Our target was a heavy-metal-associated domain-containing protein from Bacteroidota, possibly just one domain of it: MRCLFFILLASSCSLGYCQKNKFDTLFIQTSALCQDCKQRIESSLNNQRGVKYAELDLDTKVAICVYRPAKNTASCLRLAVAKVGYDADDVKAYPEAVLLLPKCCQPGGH

We started from this nanobody, 113 residues long: EVQLVESGGGVVQPGGSLRLSCVASRITLSKRVMAWYRQTPGNQRDWLATILKSGKIIYADSVKGRFTVSRDNAKNTVYLQMNSLRPEDTALYYCRDETTKYWGQGTLVTVSS

Modelled complex:
Amino acid sequence: MRCLFFILLASSCSLGYCQKNKFDTLFIQTSALCQDCKQRIESSLNNQRGVKYAELDLDTKVAICVYRPAKNTASCLRLAVAKVGYDADDVKAYPEAVLLLPKCCQPGGH
Amino acid sequence: EVQLVESGGGVVQPGGSLRLSCVASRITLSKRVMAWYRQTPGNQRDWLATILKSGKIIYADSVKGRFTVSRDNAKNTVYLQMNSLRPEDTALYYCRDETTKYWGQGTLVTVSS
Repeated sequence: MRCLFFILLASSCSLGYCQKNKFDTLFIQTSALCQDCKQRIESSLNNQRGVKYAELDLDTKVAICVYRPAKNTASCLRLAVAKVGYDADDVKAYPEAVLLLPKCCQPGGH
Repeated sequence: EVQLVESGGGVVQPGGSLRLSCVASRITLSKRVMAWYRQTPGNQRDWLATILKSGKIIYADSVKGRFTVSRDNAKNTVYLQMNSLRPEDTALYYCRDETTKYWGQGTLVTVSS
């Protein structure tokens, strides 16, 4: 569960190999239930390194994340969602984070 | 079998403007995440902008303020309005459906004096 990225690439661009403008789009299926869930997931993703913008579609529960693959990974972005209490594709929500959610955002909640 | 056709490219003087079109078939653009890219000779394709299903548009820093994306759902078309064009904007321009990640043939923009 390591999402640390060591910056050992101080001279990477000097090799003529630079990916500063390379972005990709990740789709993450989540367990979001309500508008508050949407806001929590979006806040978590938008605070991740290399994320340009993230938005969750409540109708499909899919989060869309535009990010720089040189600065982050799909696995770490899924973990960011799991750490705030929501399933993210095959990554299960952290149980301790689920317990901190408002009851309406927990499984079976009102 | 998504079909995306880019058009509107051409030759323009520095400081000029062009509007590119991306017409889709077999998909509904309002239900897709669409993006514009460009490619110069010898380089990888550069991301320019993305329009989300919600209509939110995200721009690359290199084109923010000069390029504008819009969508006409009735025509199933996404546009790229390019203003204040510079010679370094000369490239082959592509739109892409980010779900399928398919590339069309693109439309060529040449900025030269």

Every structure and effect described here came from a prediction model, and real binding may differ. Residues are numbered sequentially along each chain, not by an antibody scheme.

The nanobody sat against the target's strands. From its CDR2 loop, Leu52, Lys56 and Ile58 gathered around target Tyr53, while Lys53 and Ser54 reached target Asp57 and Glu55. Its framework Trp47 lay against target Phe23, Lys52 and Val66, with Val33 in CDR1 and Lys101 in CDR3 extending the interface. Each candidate was built on the best design so far, which we'll call the parent.

## Candidate 1

We began in CDR2 with Ser54His, at a serine that hydrogen-bonded to target Glu55. In simulations of the complex, the variant was predicted to bind more favorably than the parent, and replaced it. Histidine kept the hydrogen bond and also packed against that glutamate, which may have helped. Neighbors shifted too: binder Arg96 gained a salt bridge to target Asp24, binder Glu98 came close to that same acid, and binder Lys53 lost its bridge to target Asp57.

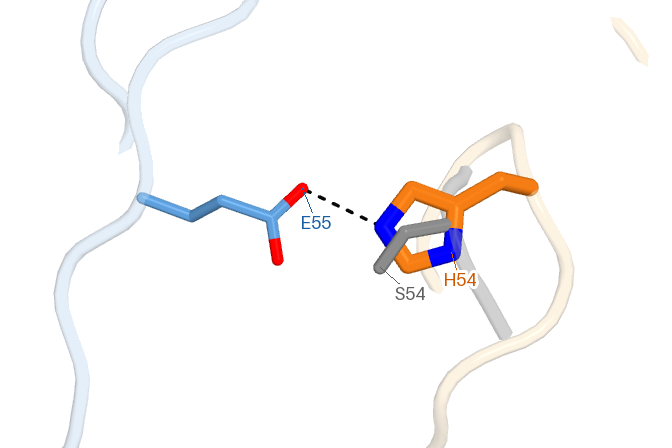
Ser54His beside target Glu55, with the old side chain gray, the new one orange and the target blue. Each close-up shows one of several predicted models, with close polar atoms joined by dashes; the description keeps to bonds found in a majority of the models.

## Candidate 2

Next came Val33Arg/Leu52Asp/His54Leu/Ile58Gln. Between them, the old residues touched target Phe27, Lys52, Tyr53, Glu55 and Ile64. Head to head, the predicted advantage went overwhelmingly to the parent. The model could not place the variant reliably. Burying new charges against a largely hydrophobic patch was probably costly, but we cannot blame any single swap.

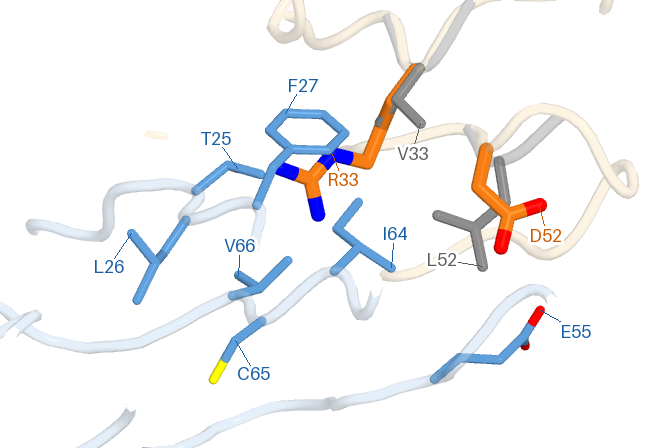
Val33Arg and Leu52Asp laid onto the parent's pose, near target Phe27, Glu55, Ile64 and Val66.

## Candidate 3

Leu52Phe changed a CDR2 leucine resting on target Tyr53 and Ile64. Predicted binding strength seemed higher than the parent's, so we carried it forward. Phenylalanine kept those contacts and added target Glu55, suggesting that a broad ring filled this surface better. Binder Lys53 also recovered its salt bridge, and binder Tyr59 gained a backbone hydrogen bond to target Lys52.

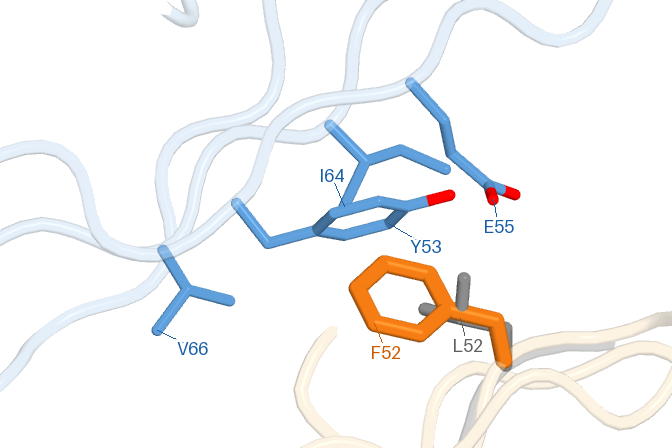
Leu52Phe among target Tyr53, Glu55, Ile64 and Val66.

## Candidate 4

Now take His54Ser/Lys101Arg. The histidine hydrogen-bonded to target Glu55; the lysine paired with target Asp24 and bonded to the backbone of target Thr25. The variant was expected to bind more favorably, and it became the parent. Both new residues kept the same partners, while binder Arg96 lost its salt bridge, so the contacts don't explain the gain.

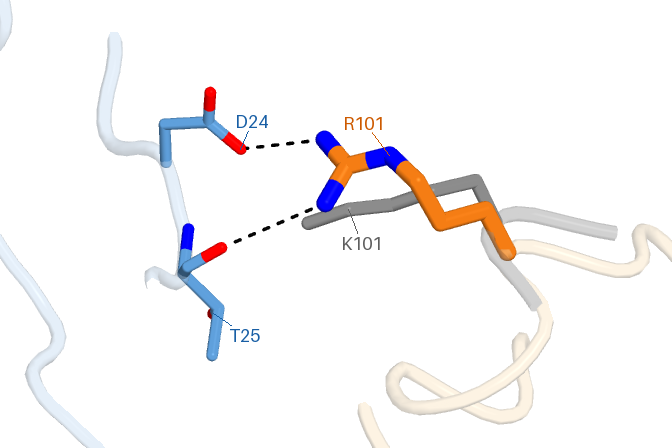
Lys101Arg beside target Asp24 and Thr25.

## Candidate 5

Ser54Thr/Arg96Asn altered the serine bonded to target Glu55 and a CDR3 arginine that only grazed target Asp24. In predicted binding, the parent won by a wide margin. No dependable pose emerged. Threonine's extra methyl might have crowded the loop, or the arginine might have mattered beyond its faint contact; we couldn't separate the two.

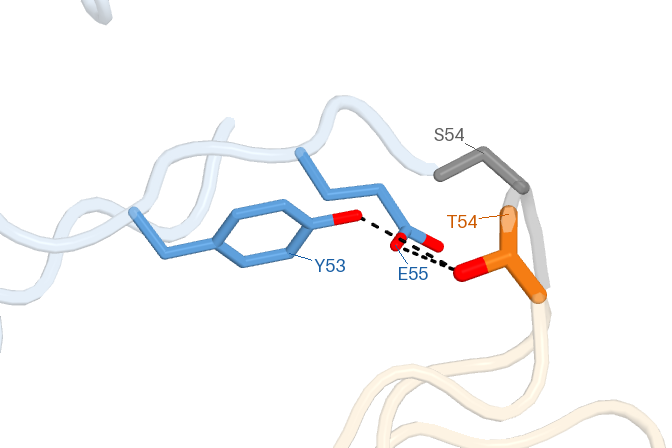
Ser54Thr near target Tyr53 and Glu55.

## Candidate 6

In Phe52Leu/Thr99Val, the outgoing phenylalanine covered target Tyr53, Glu55 and Ile64, and the CDR3 threonine just brushed target Phe27. Computed binding strength looked far lower, and the parent stayed. Valine did pack against target Phe27, but leucine no longer reached target Ile64. Given candidate 3, the missing ring was the likelier cause.

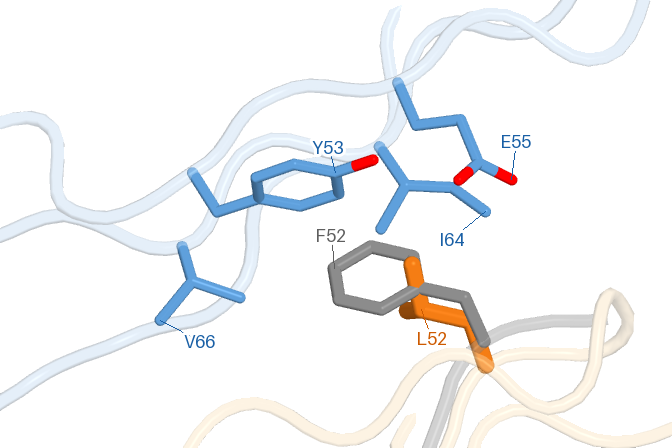
Phe52Leu with target Tyr53, Glu55, Ile64 and Val66.

## Candidate 7

Arg101Tyr replaced the CDR3 arginine holding target Asp24 and the Thr25 backbone. This variant was predicted to bind less favorably than the parent. Tyrosine lay against target Phe27 but made neither polar contact. Apparently, in this parent, aromatic packing didn't repay the loss of a positive side chain near an acid.

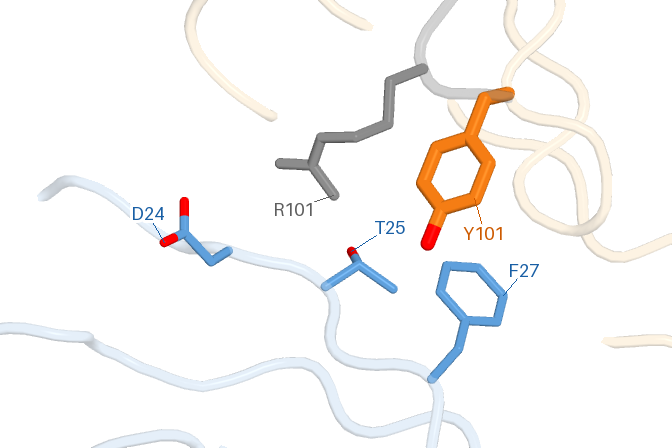
Arg101Tyr near target Asp24, Thr25 and Phe27.

## Candidate 8

Ile58Tyr changed a CDR2 isoleucine nestled against target Tyr53 and Val66. The predicted contest went heavily to the parent. The model found no convincing way to dock the variant. Since this was a lone swap, we could infer that the site had little room for a large, rigid ring.

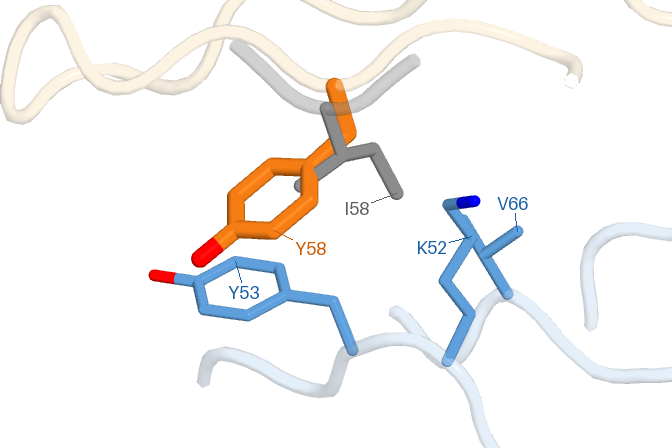
Ile58Tyr beside target Lys52, Tyr53 and Val66.

## Candidate 9

Back in CDR3, Glu98Gln changed a glutamate that hydrogen-bonded to target Thr25 and packed against it and Phe27. Modelled binding strength came out higher, giving us a new parent. Glutamine kept only the Phe27 contact, and binder Arg101 lost its polar links. But binder Lys53 and Ser54 gained backbone hydrogen bonds to target Glu55. Perhaps removing a negative charge near target Asp24 let the nanobody settle better around CDR2.

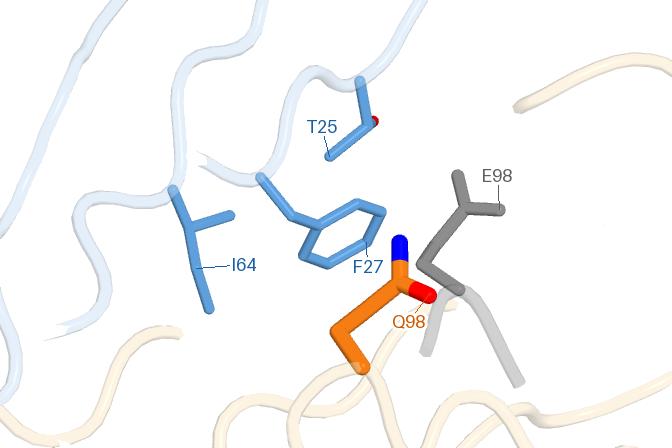
Glu98Gln near target Thr25, Phe27 and Ile64.

## Candidate 10

Then came Lys53Arg/Gln98Glu. The CDR2 lysine made a backbone hydrogen bond with target Glu55 and salt bridges with Asp57 and Asp59; the glutamine rested on target Phe27. The simulations predicted less favorable binding for this variant, so we kept the parent. Arginine preserved the bridges but lost the backbone bond, and glutamate regained target Thr25. The restored negative charge was the natural suspect, given candidate 9.

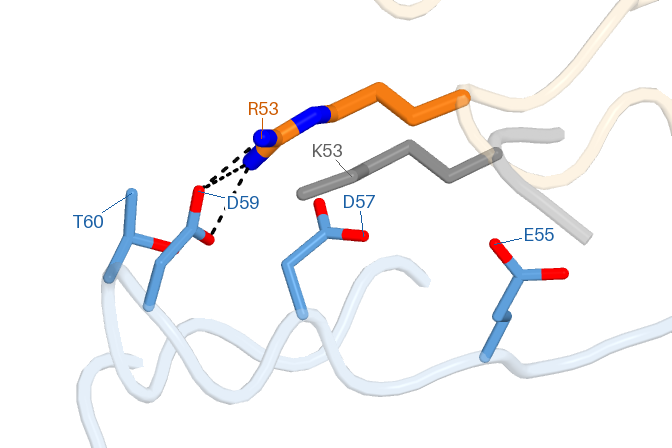
Lys53Arg with target Glu55, Asp57, Asp59 and Thr60.

## Candidate 11

Ile58Gln revisited an isoleucine now touching target Lys52, Tyr53 and Val66. In predicted binding it was roughly a tie, and the parent remained. Glutamine kept target Lys52 and Tyr53 and let go of Val66. This position seemed to care more about size than about polarity.

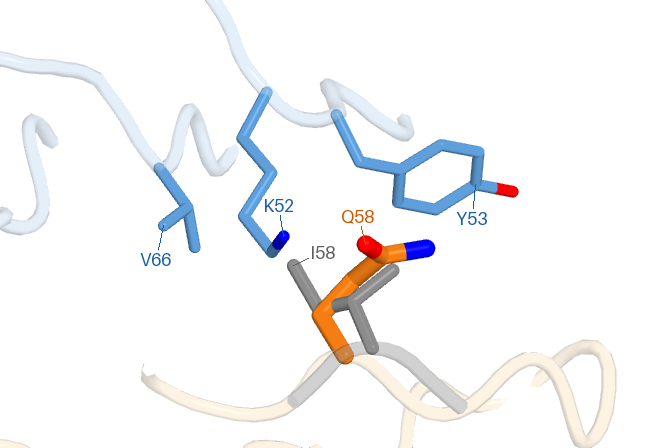
Ile58Gln beside target Lys52, Tyr53 and Val66.

## Candidate 12

Leu29Val/Val33Thr/Ile58Val/Thr100Tyr spanned all three CDRs. Binder Leu29 and Thr100 had no lasting target contact, Val33 touched target Ile64, and Ile58 touched target Lys52, Tyr53 and Val66. Predicted binding strength appeared higher, and all four swaps went forward.

On the binder, Val29 still made no steady contact, Thr33 kept target Ile64, and Val58 kept only target Lys52. The new tyrosine reached target Thr60, plausibly widening the interface, though no swap could claim the credit alone. The gain came despite binder Lys64 approaching the like-charged target Lys52.

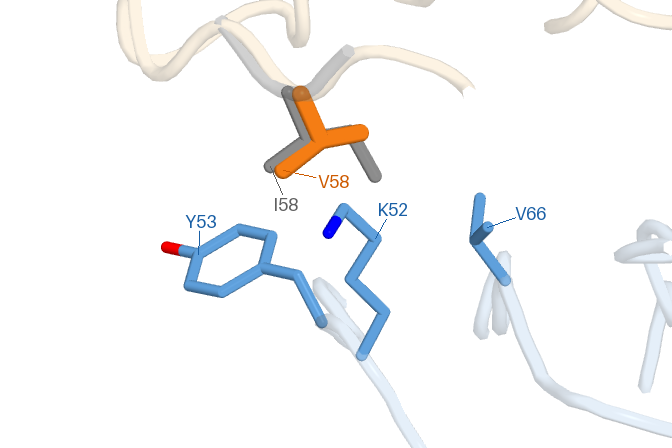
Ile58Val beside target Lys52, Tyr53 and Val66.

## Candidate 13

Here Phe52Leu came by itself, at a ring now spanning target Tyr53, Glu55, Ile64 and Val66. In the modelled complex, the variant was expected to bind far less favorably than the parent. Leucine held only target Tyr53 and Glu55, and the pose shifted. Binder Thr33 lost target Ile64, and binder Lys53 and Ser54 lost their backbone bonds. The ring had apparently been seating its neighbors as well as itself.

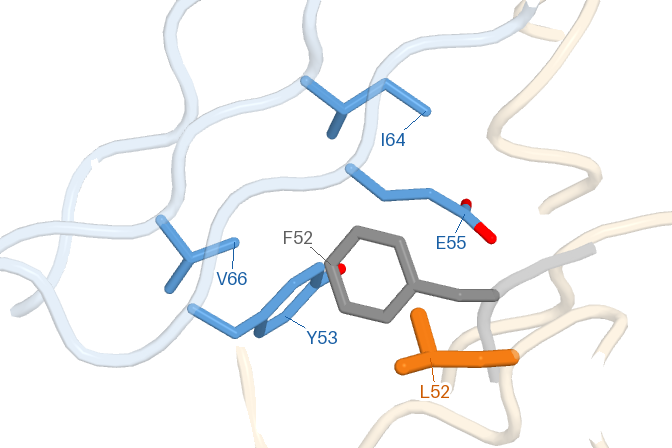
Phe52Leu among target Tyr53, Glu55, Ile64 and Val66.

## Candidate 14

Lys53His/Ser54Trp changed both CDR2 residues bonded to target Glu55, including the lysine paired with target Asp57 and Asp59. The computed advantage lay firmly with the parent. The variant's placement was too uncertain to read contacts from. Histidine is shorter and mostly neutral, and tryptophan is very bulky, so either could have disrupted this polar edge.

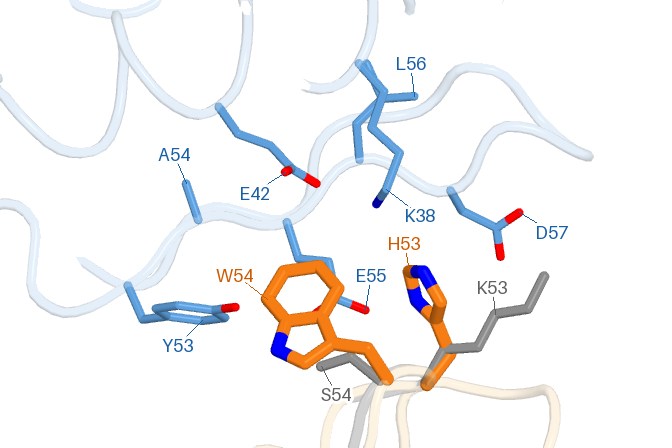
Lys53His and Ser54Trp laid onto the parent's pose, near target Tyr53, Glu55 and Asp57.

## Candidate 15

Phe52Ile/Lys56Phe replaced the ring over target Tyr53, Glu55, Ile64 and Val66, along with a CDR2 lysine lying against target Tyr53. Expected binding strength fell far below the parent's. Again the model settled on no trustworthy pose. That fitted the earlier losses on removing binder Phe52, although the second swap may have contributed.

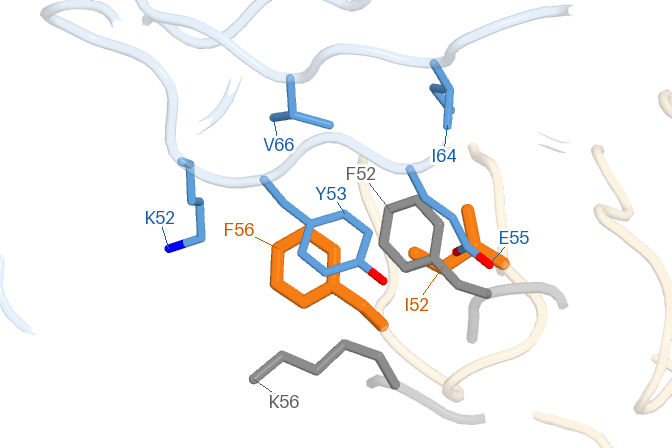
Phe52Ile and Lys56Phe near target Lys52, Tyr53, Glu55, Ile64 and Val66.

## Candidate 16

Lys53Arg, on its own, changed the lysine engaging target Glu55, Asp57 and Asp59. The variant was predicted to bind about as favorably as the parent, which we kept. Arginine reproduced the backbone bond and salt bridges, so either long, positive side chain seemed to serve. Although the parent differed, this pointed further toward the glutamate as candidate 10's problem.

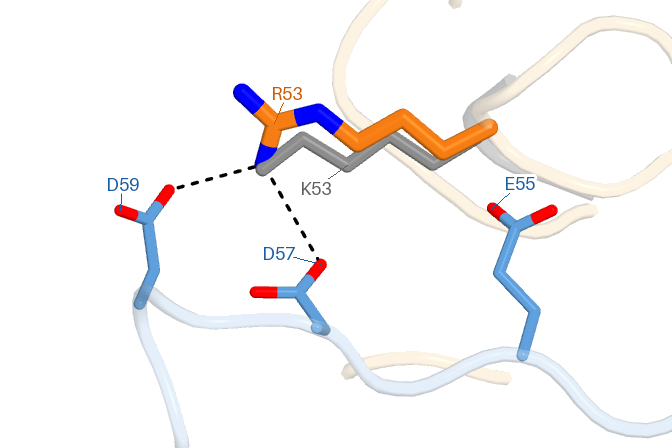
Lys53Arg with target Glu55, Asp57 and Asp59.

## The overall picture

The best design was candidate 12: EVQLVESGGGVVQPGGSLRLSCVASRITVSKRTMAWYRQTPGNQRDWLATIFKSGKIVYADSVKGRFTVSRDNAKNTVYLQMNSLRPEDTALYYCRDQTYRYWGQGTLVTVSS

It carried Leu29Val/Val33Thr/Leu52Phe/Ile58Val/Glu98Gln/Thr100Tyr/Lys101Arg, with its position 54 back at serine. It was predicted to bind far better than the start, with a confidently modelled interface.

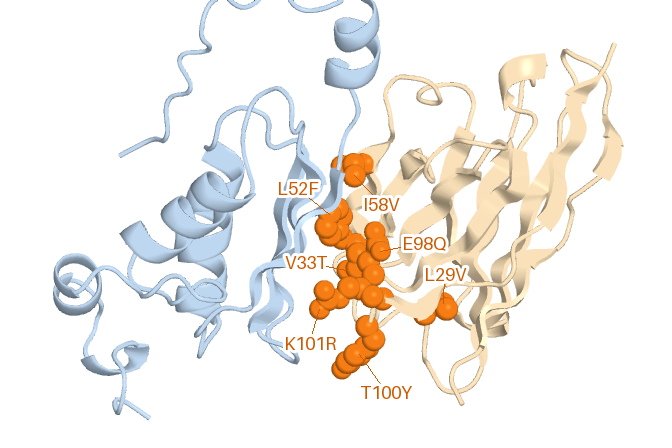
The final complex, with the target pale blue, the binder pale orange and side chains changed from the start as orange spheres.

So what did this target want? Above all, the predictions favored phenylalanine at binder position 52, covering target Tyr53, Glu55, Ile64 and Val66. Next to it, they favored lysine or arginine at 53 for target Asp57 and Asp59, and serine or histidine at 54 to hydrogen-bond with target Glu55. Binder position 58 accepted modest side chains, polar or not.

In CDR3, they favored neutral glutamine at 98 and arginine at 101, both ending up against target Phe27; tyrosine at 100, reaching target Thr60, belonged to a favored combination. In the framework, unchanged Trp47 covered target Phe23 and Val66, while binder Asp46 and Asp61 paired with target Lys22 and Arg68.

The predictions argued against leucine at binder position 52, and against tyrosine at 58 or 101. They also disfavored glutamate at 98, even though it offered the target an extra hydrogen bond.